# Editing a minibinder against a Saccharothrix Nudix hydrolase domain

The starting design is a 69-residue helical minibinder that rests its second and fourth helices and its C-terminal tail against a Nudix hydrolase domain-containing protein from Saccharothrix. All structures and outcomes here are model predictions, not experimental measurements.

Target sequence, possibly a single domain of the protein: MAGMSTQEDNDPQRFRWLAEGNARQARKRVSAKAVICDEDGRILLVNPTYKQYWDLPGGMAEVNESPIAAAVREVAEELGFTAQISGLLLVDWVAAHGPWDDLLVFIFDGGKVGEEDIRRMSVTDEELSEFAFFPLGAAEARLRPDMWLKLCRAVEAKRVGAVSYEEFRQSQTE

Starting binder: MNEFFQEQLARVENGDDINDIKKALYAYLEEYGSVDLMEDLIQATADEGFPEAARRLRRMLENFLRHDR

A model of the two together, with the target as the first chain:
């Protein structure tokens, strides 16, 4: 909201005080990923060059970036493709573990893509070796077990028209 | 540098696929968190005349540190 210039002059101390308070508030790390399917219902996975497991396309949100914006940006950076986010499927809270603070993982419905869309996709990031579409059952062999569990819940949420909230990894920090 | 990291340096020098080397290192970092040793490996890789491999390993370490797990 654009304020009047005299209002800012009259209350510069309050602005600084509020900003200092805000800066001290606890924050969450946020990851945003997308379930993108082909015409046969197979799910798009990406193969990072540095991991043993495939992953859903997506990644960490940047400062002041919404989870949807993060998912769209990461898919574009990874595959040169603009995802069409149609809804939220899952939010999973991942407890702090080792040196890593807790994390909110958002999995969105990235819609269905056709042959023309797939033809325009390419691996544009040297940190990916390839992408491919897999039926859910085949994804189990490719995903880290915790990601496959999240994917299964997201697919079920899509099927029933709901949003799933989960805390799969919660017991280690307490 | 420990024996595991010395082995990975030897793999770089031997011309092994850098992506296989990255996968081994990433898994090790996930289990042990040996970031200081990884930094030593990256420096040694550059010092031994493999600057492109060192760049790829640096990029992998940066991805590890942005960990979304």
């Amino acid at each position: 909201m654009a304020g009047m210039s005299t209002q800012e002059d009259n209350d510069p101390q309050r602005f600084r005080w509020l900003a200092e308070g805000n800066a001290r508030q606890a924050r969450k790390r946020v990851s945003a990923k997308a379930v993108i399917c082909d015409e046969d219902g197979r799910i798009l996975l990406v193969n990072p060059t540095y991991k043993q497991y495939w992953d859903l396309p997506g990644g960490m949100a940047e400062v002041n970036e919404s989870p949807i914006a993060a998912a769209v940006r990461e898919v574009a950076e990874e595959l040169g493709f603009t995802a069409q986010i149609s809804g939220l499927l899952l939010v999973d809270w991942v407890a702090a573990h080792g040196p890593w603070d807790d994390l909110l993982v958002f999995i969105f419905d990235g819609g269905k893509v056709g042959e023309e869309d797939i033809r325009r996709m390419s691996v544009t990031d040297e940190e990916l070796s390839e992408f491919a579409f897999f039926p859910l059952g085949a994804a189990e062999a490719r995903l880290r077990p915790d990601m496959w569990l999240k994917l299964c819940r997201a697919v079920e949420a899509k099927r029933v028209g709901a949003v799933s909230y989960e805390e799969f990894r919660q017991s280690q920090t307490e | 540098m420990n024996e595991f990291f010395q082995e990975q340096l030897a793999r770089v020098e031997n011309g092994d696929d850098i992506n296989d080397i990255k996968k081994a290192l990433y898994a090790y970092l996930e289990e042990y968190g040996s970031v200081d040793l990884m930094e030593d490996l990256i420096q040694a890789t550059a010092d031994e005349g493999f600057p492109e491999a060192a760049r790829r390993l640096r990029r992998m370490l940066e991805n590890f540190l942005r960990h979304d797990r």

On binder helix 2, N19, K22, K23 and Y26 lie along the target loop containing T49, Y50 and K51. From helix 4, binder M60 and N63 also meet target Y50, while binder R55 and R59 face the target's acidic D125–E127 stretch. Binder F64 touches target W100, and in the tail, binder D68 forms a salt bridge with target K33.

Each mutant is made from the best design so far, called the parent, and compared with it.

## 1. K23Y, R55H and N63L

This mutant is predicted to bind more weakly. In the parent, K23 lies against target T49–K51, R55 pairs with target E126, and N63 hydrogen-bonds to target E127. The edits remove positive charge and a polar amide, but the mutant cannot be placed reliably, and no single edit can be blamed.

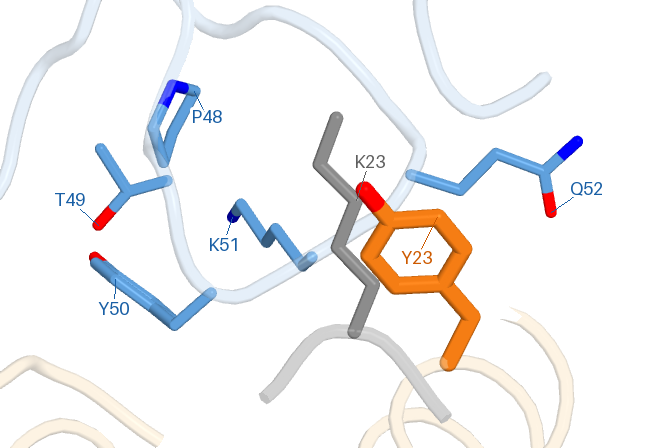
K23Y beside target P48–Q52, with the old side chain in gray, the new one in orange and target residues in blue. Here and below, any dashes link polar atoms that lie close in one sampled model; the description keeps to bonds found in a majority of the models.

## 2. K22N and K23A

The modelled interaction gets much weaker. Both lysines lie against target T49 and Y50, and K22 also hydrogen-bonds to T49 and pairs with target E127. The shorter replacements plausibly leave this loop poorly covered, although there is no dependable structure to confirm it.

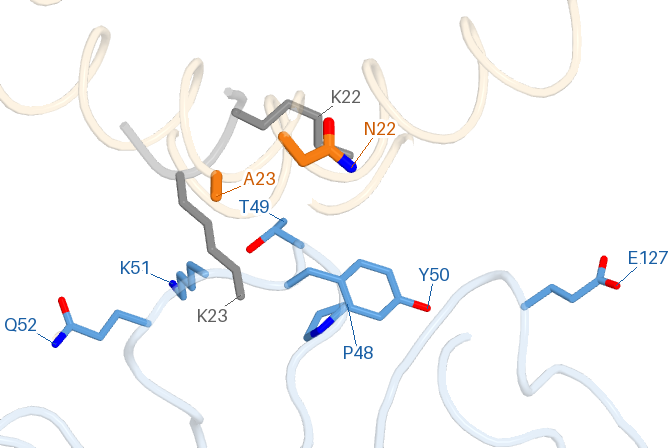
K22N and K23A near target P48–Q52 and E127.

## 3. K22M and A27D

Together these edits are predicted to strengthen binding, and the mutant becomes the parent. M22 gives up the lysine's hydrogen bond and salt bridge but stays against target T49 and Y50, suggesting that a long side chain can serve here without a charge. D27 hydrogen-bonds to target Q52, where alanine had no steady partner.

Elsewhere, binder K23 reaches target Q52 and binder R56 meets target E126, while binder R59 loses its salt bridges to target D125 and E126. Either edit, or both, could supply the gain.

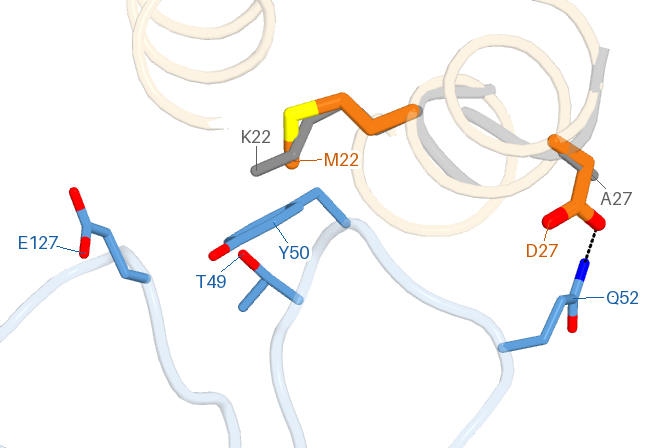
K22M and A27D with target T49, Y50, Q52 and E127.

## 4. A24M, F64K and H67N

This combination is predicted to destabilize the complex severely. A24 has no steady partner in the parent, but F64 rests on target W100 and H67 makes a backbone hydrogen bond with target R29. Replacing an aromatic ring with a charge beside tryptophan is a plausible cause, though the mutant's placement is uncertain.

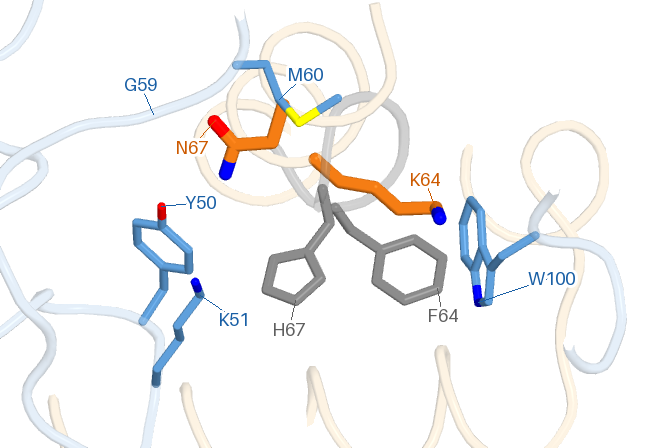
F64K and H67N, laid onto the parent's pose, with target Y50, K51, G59, M60 and W100.

## 5. D27N, E30R and R56K

Binding is predicted to weaken. In the parent, D27 hydrogen-bonds to target Q52, E30 forms a salt bridge with target R144, and R56 hydrogen-bonds to the backbone of target E126. Reversing the charge at binder position 30 could turn attraction into repulsion, but no trustworthy arrangement emerges to show this.

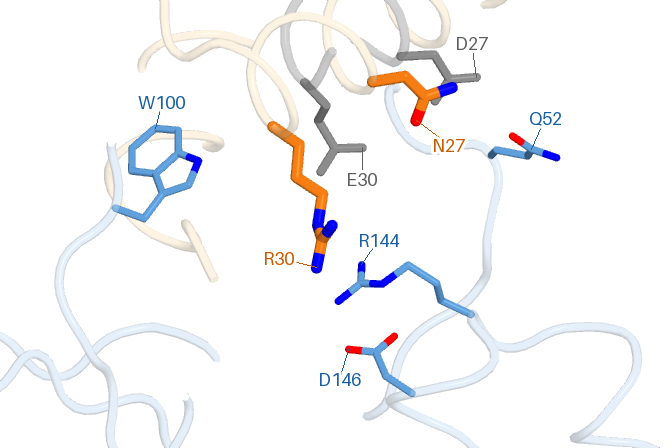
D27N and E30R near target Q52, W100, R144 and D146.

## 6. Y26M and F64L

The pair is predicted to be very harmful. Y26 normally covers target Y50 and K51, and F64 meets target W100. Both replacements are hydrophobic, yet the binder no longer settles into a clear position. Broad, flat rings may therefore matter at one or both sites.

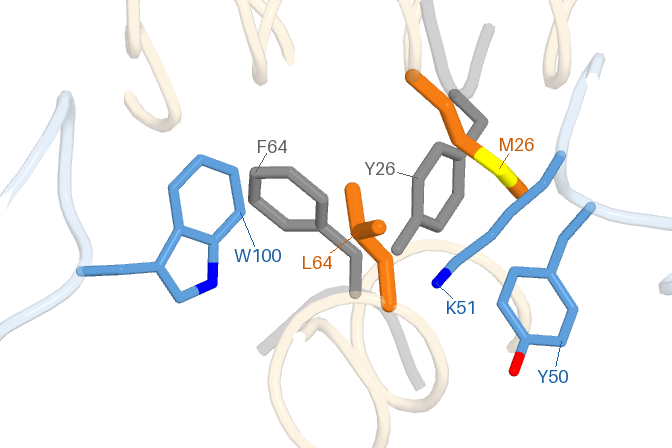
Y26M and F64L with target Y50, K51 and W100.

## 7. G33Y

With this single edit, the binder is predicted to bind more tightly. The loop glycine has no steady contact with the target, whereas tyrosine reaches target G98 and P99. Aromatic rings often stack well against proline, so the gain probably comes from this added surface. Y33 joins M22 and D27 in the parent.

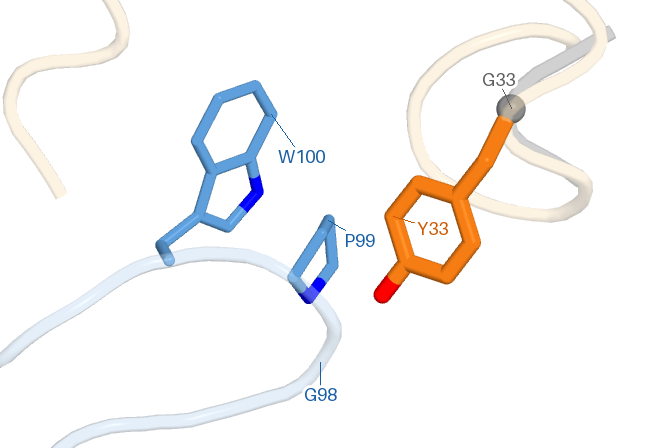
G33Y beside target G98, P99 and W100.

## 8. F64R and R69N

Here the modelled interaction becomes far weaker. The parent's F64 sits against target W100, and its R69 makes backbone hydrogen bonds with target R29 and H97 while lying near the like-charged target R144. The new contacts cannot be assigned reliably. Loss of the F64 ring is again a suspect, though again it comes with another edit.

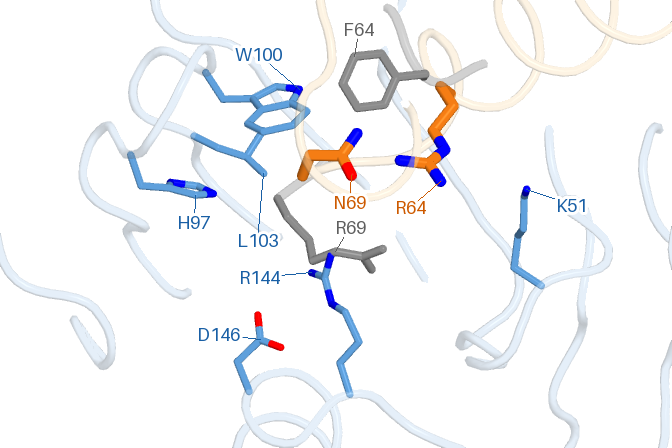
F64R and R69N among target K51, H97, W100, L103, R144 and D146.

## 9. N63L, H67G and R69F

These edits are predicted to stabilize the complex, and all three are carried forward. L63 loses the hydrogen bond to target E127 but nestles against that residue and target Y50. G67 keeps the backbone hydrogen bond with target R29, and F69 takes over from H67 in touching target W100. F69 also keeps a backbone bond with target R29, drops the one with target H97, and removes a positive charge from beside target R144.

Binder D68 gains a hydrogen bond to target S31 and no longer sits close to target D55, while binder D27 lets go of target Q52. Better nonpolar contact and less repulsion could both contribute. N63L also appeared in mutant 1, a reminder that a group's outcome is not a verdict on each member.

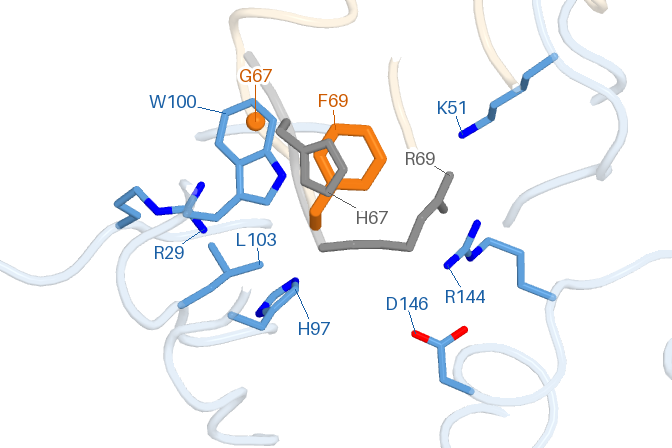
H67G and R69F with target R29, K51, H97, W100, L103, R144 and D146.

## 10. L65E

The edit is predicted to be harmless, with essentially no change in binding. Leucine and glutamate both only graze target W100, which probably explains why such different side chains are tolerated. The parent keeps L65.

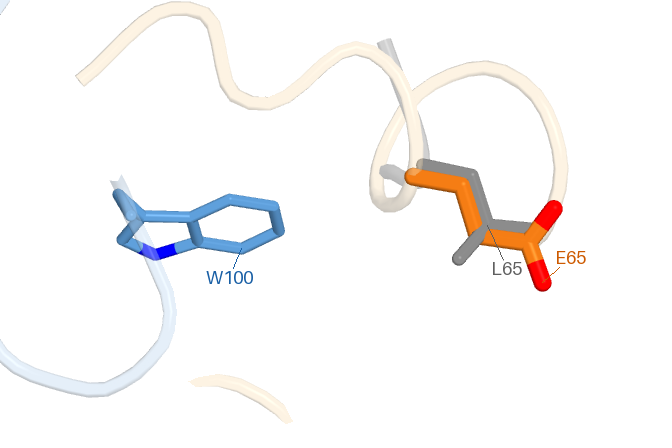
L65E near target W100.

## 11. K23R

This substitution is predicted to weaken binding. Arginine preserves the lysine's contacts with target T49–Q52 and adds hydrogen bonds to target N47 and the backbone of target P48, T49 and K51. These contacts do not explain the result: extra hydrogen bonds need not make a better design.

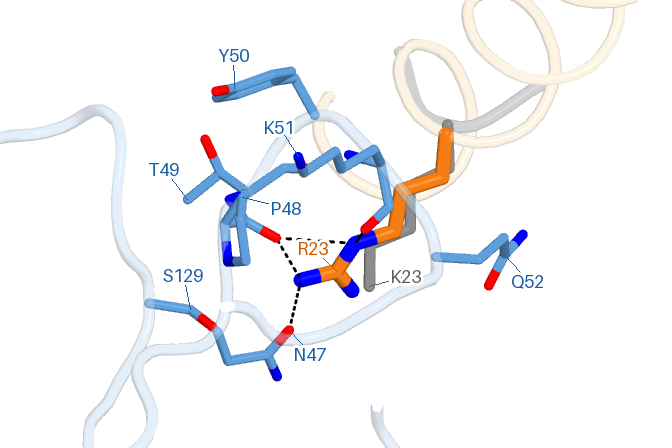
K23R with target N47–Q52 and S129.

## 12. D68E

The mutant is predicted to bind more weakly. D68 hydrogen-bonds to target S31, pairs with target K33 and touches target M60, whereas glutamate keeps only the last of these. Binder F69 also leaves target W100, although binder D27 regains target Q52. Since the charge is unchanged, the extra methylene probably puts the carboxylate out of position.

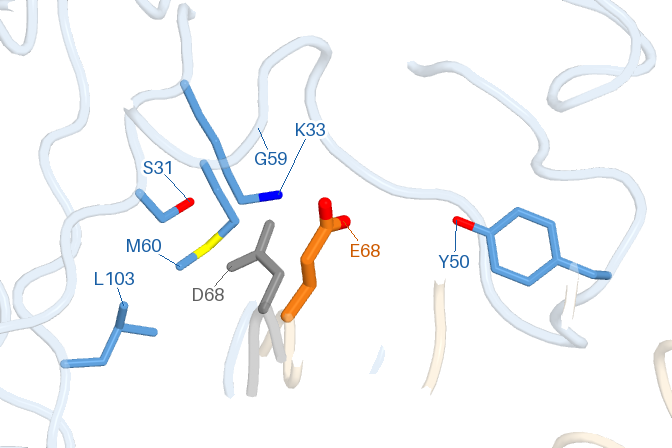
D68E among target S31, K33, Y50, G59, M60 and L103.

## 13. N19R, Y26V and F69H

The complex is predicted to be strongly destabilized. Each edited position keeps its partners: R19 touches target T49 and adds S129, V26 meets target Y50 and K51, and H69 stays with target R29 and W100.

The losses appear at neighbouring positions. Binder M22 and K23 lose target Y50, and K23 also loses target T49 while gaining hydrogen bonds to target N47, P48 and K51. A poorer fit of helix 2 against this loop may be the cost.

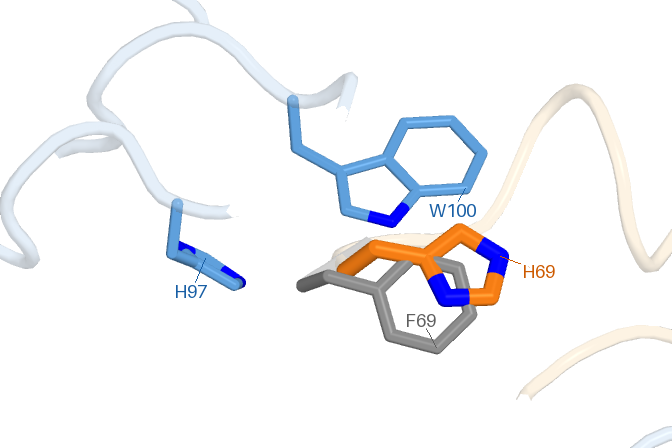
F69H beside target H97 and W100.

## 14. N19Y, L63F and R66V

These edits are predicted to weaken binding greatly. Y19 still touches target T49, and F63 still meets target Y50 and E127. Where R66 only brushes the target, V66 contacts target M60 and makes a backbone hydrogen bond with target R29. Further contacts form with target H97 and W100, while binder R56 leaves target E126. Nothing here clearly accounts for so large a decline.

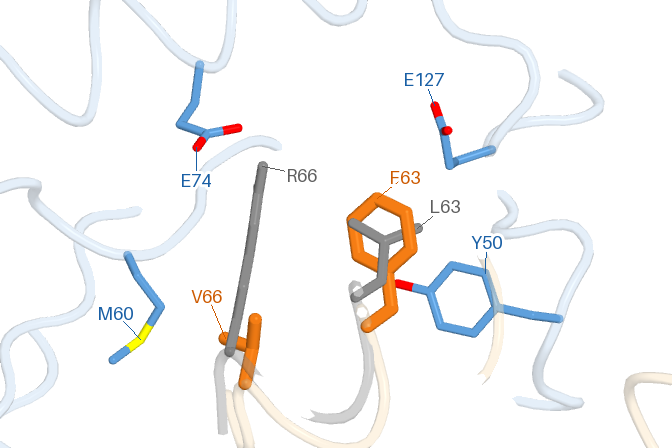
L63F and R66V with target Y50, M60, E74 and E127.

## 15. K23R, Y26L and R66A

The modelled interaction gets far weaker. The parent's K23 and Y26 cover the loop around target Y50, while R66 is peripheral, and the mutant has no well-defined placement. K23R is already unfavorable alone, and removing the Y26 ring may add to the loss.

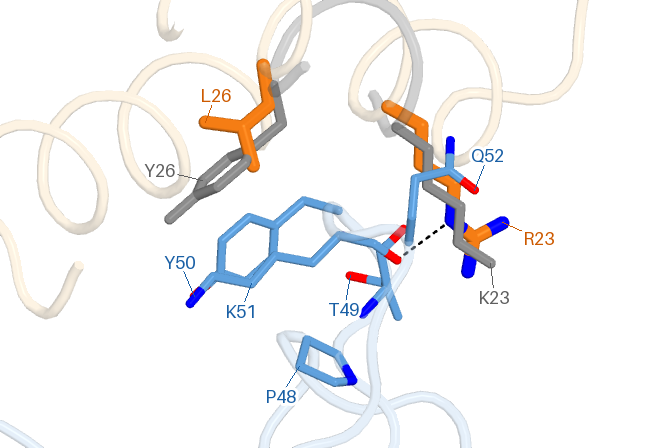
K23R and Y26L along target P48–Q52.

## 16. M60R and D68E

This mutant is predicted to bind much more weakly. Binder M60 ordinarily lies against target Y50, and D68 engages target S31, K33 and the target's own M60. No convincing bound structure emerges. D68E alone carries a smaller penalty, so placing a charge beside target Y50 probably does further damage.

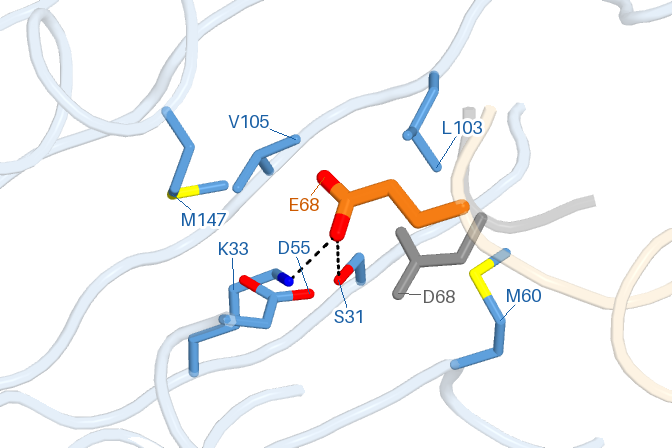
D68E with target S31, K33, D55, M60, L103, V105 and M147.

## 17. Y33W and D68K

Together the edits are predicted to be highly harmful. W33 keeps target P99 and also touches G98. K68, however, loses the bonds to target S31 and K33 and scarcely reaches target M60. Binder G67 loses its backbone bond with target R29, while binder D27 recovers target Q52. Reversing the charge that faces target K33 is the likelier cause.

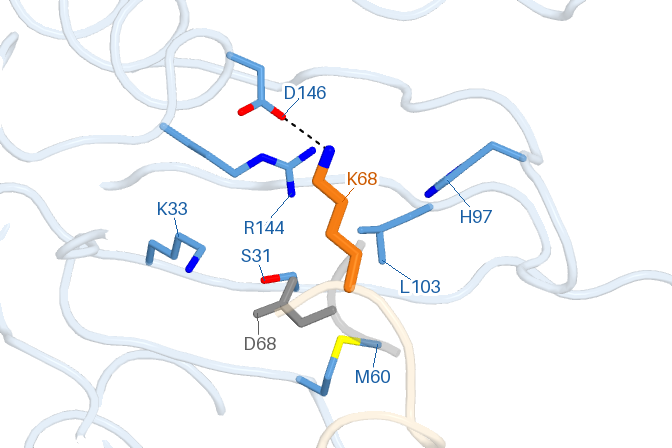
D68K among target S31, K33, M60, H97, L103, R144 and D146.

## 18. E52D, R55K and F69S

This set is predicted to destabilize the complex. Binder position 52 has no steady partner before or after. K55 fails to keep the arginine's salt bridge with target E126, and S69 loses target R29 and W100, merely skimming target K51. Binder Y33 gains target G98, but that apparently does not offset the losses.

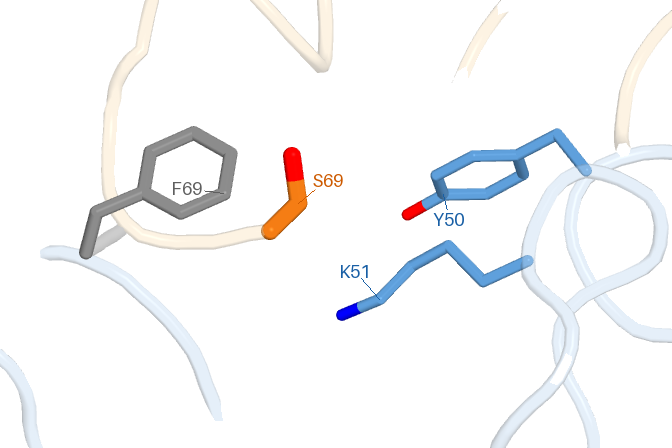
F69S near target Y50 and K51, with the parent laid onto the mutant's pose.

## The resulting design and what the target favors

The best design is mutant 9, which carries K22M, A27D, G33Y, N63L, H67G and R69F. It is predicted to bind far more tightly than the starting design, and its interface is modelled with confidence.

Final binder: MNEFFQEQLARVENGDDINDIMKALYDYLEEYYSVDLMEDLIQATADEGFPEAARRLRRMLELFLRGDF

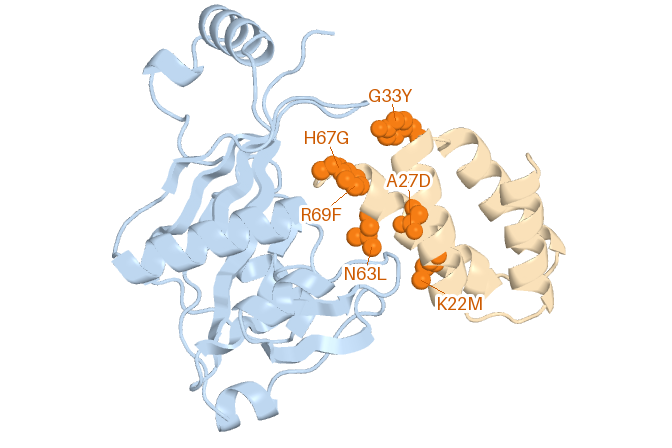
The whole final complex, with the target in pale blue, the binder in pale orange and side chains that differ from the start as orange spheres.

The predictions favor a binder that closely covers the loop around target Y50, using long side chains at M22 and K23, a ring at Y26, and nonpolar ones at binder M60 and L63. They also favor aromatics along target P99 and W100, supplied by binder Y33, F64 and F69. Among these rings, only Y33 has its benefit isolated by a single edit.

Around this surface, the favored design matches charges: binder E30 faces target R144, and binder R55 and R59 face target E126 and E127. In the tail, G67 and F69 make backbone hydrogen bonds with target R29, while the short acidic side chain of D68 fits target S31 and K33. Binder position 65 accepts either leucine or glutamate.

The predictions most directly disfavor arginine at binder position 23 and glutamate at 68. With less certainty, because the edits come in groups, they argue against shortening 22 and 23 together, removing the rings at 26, 64 or 69, and putting positive charge at binder positions 30, 60, 64 or 68.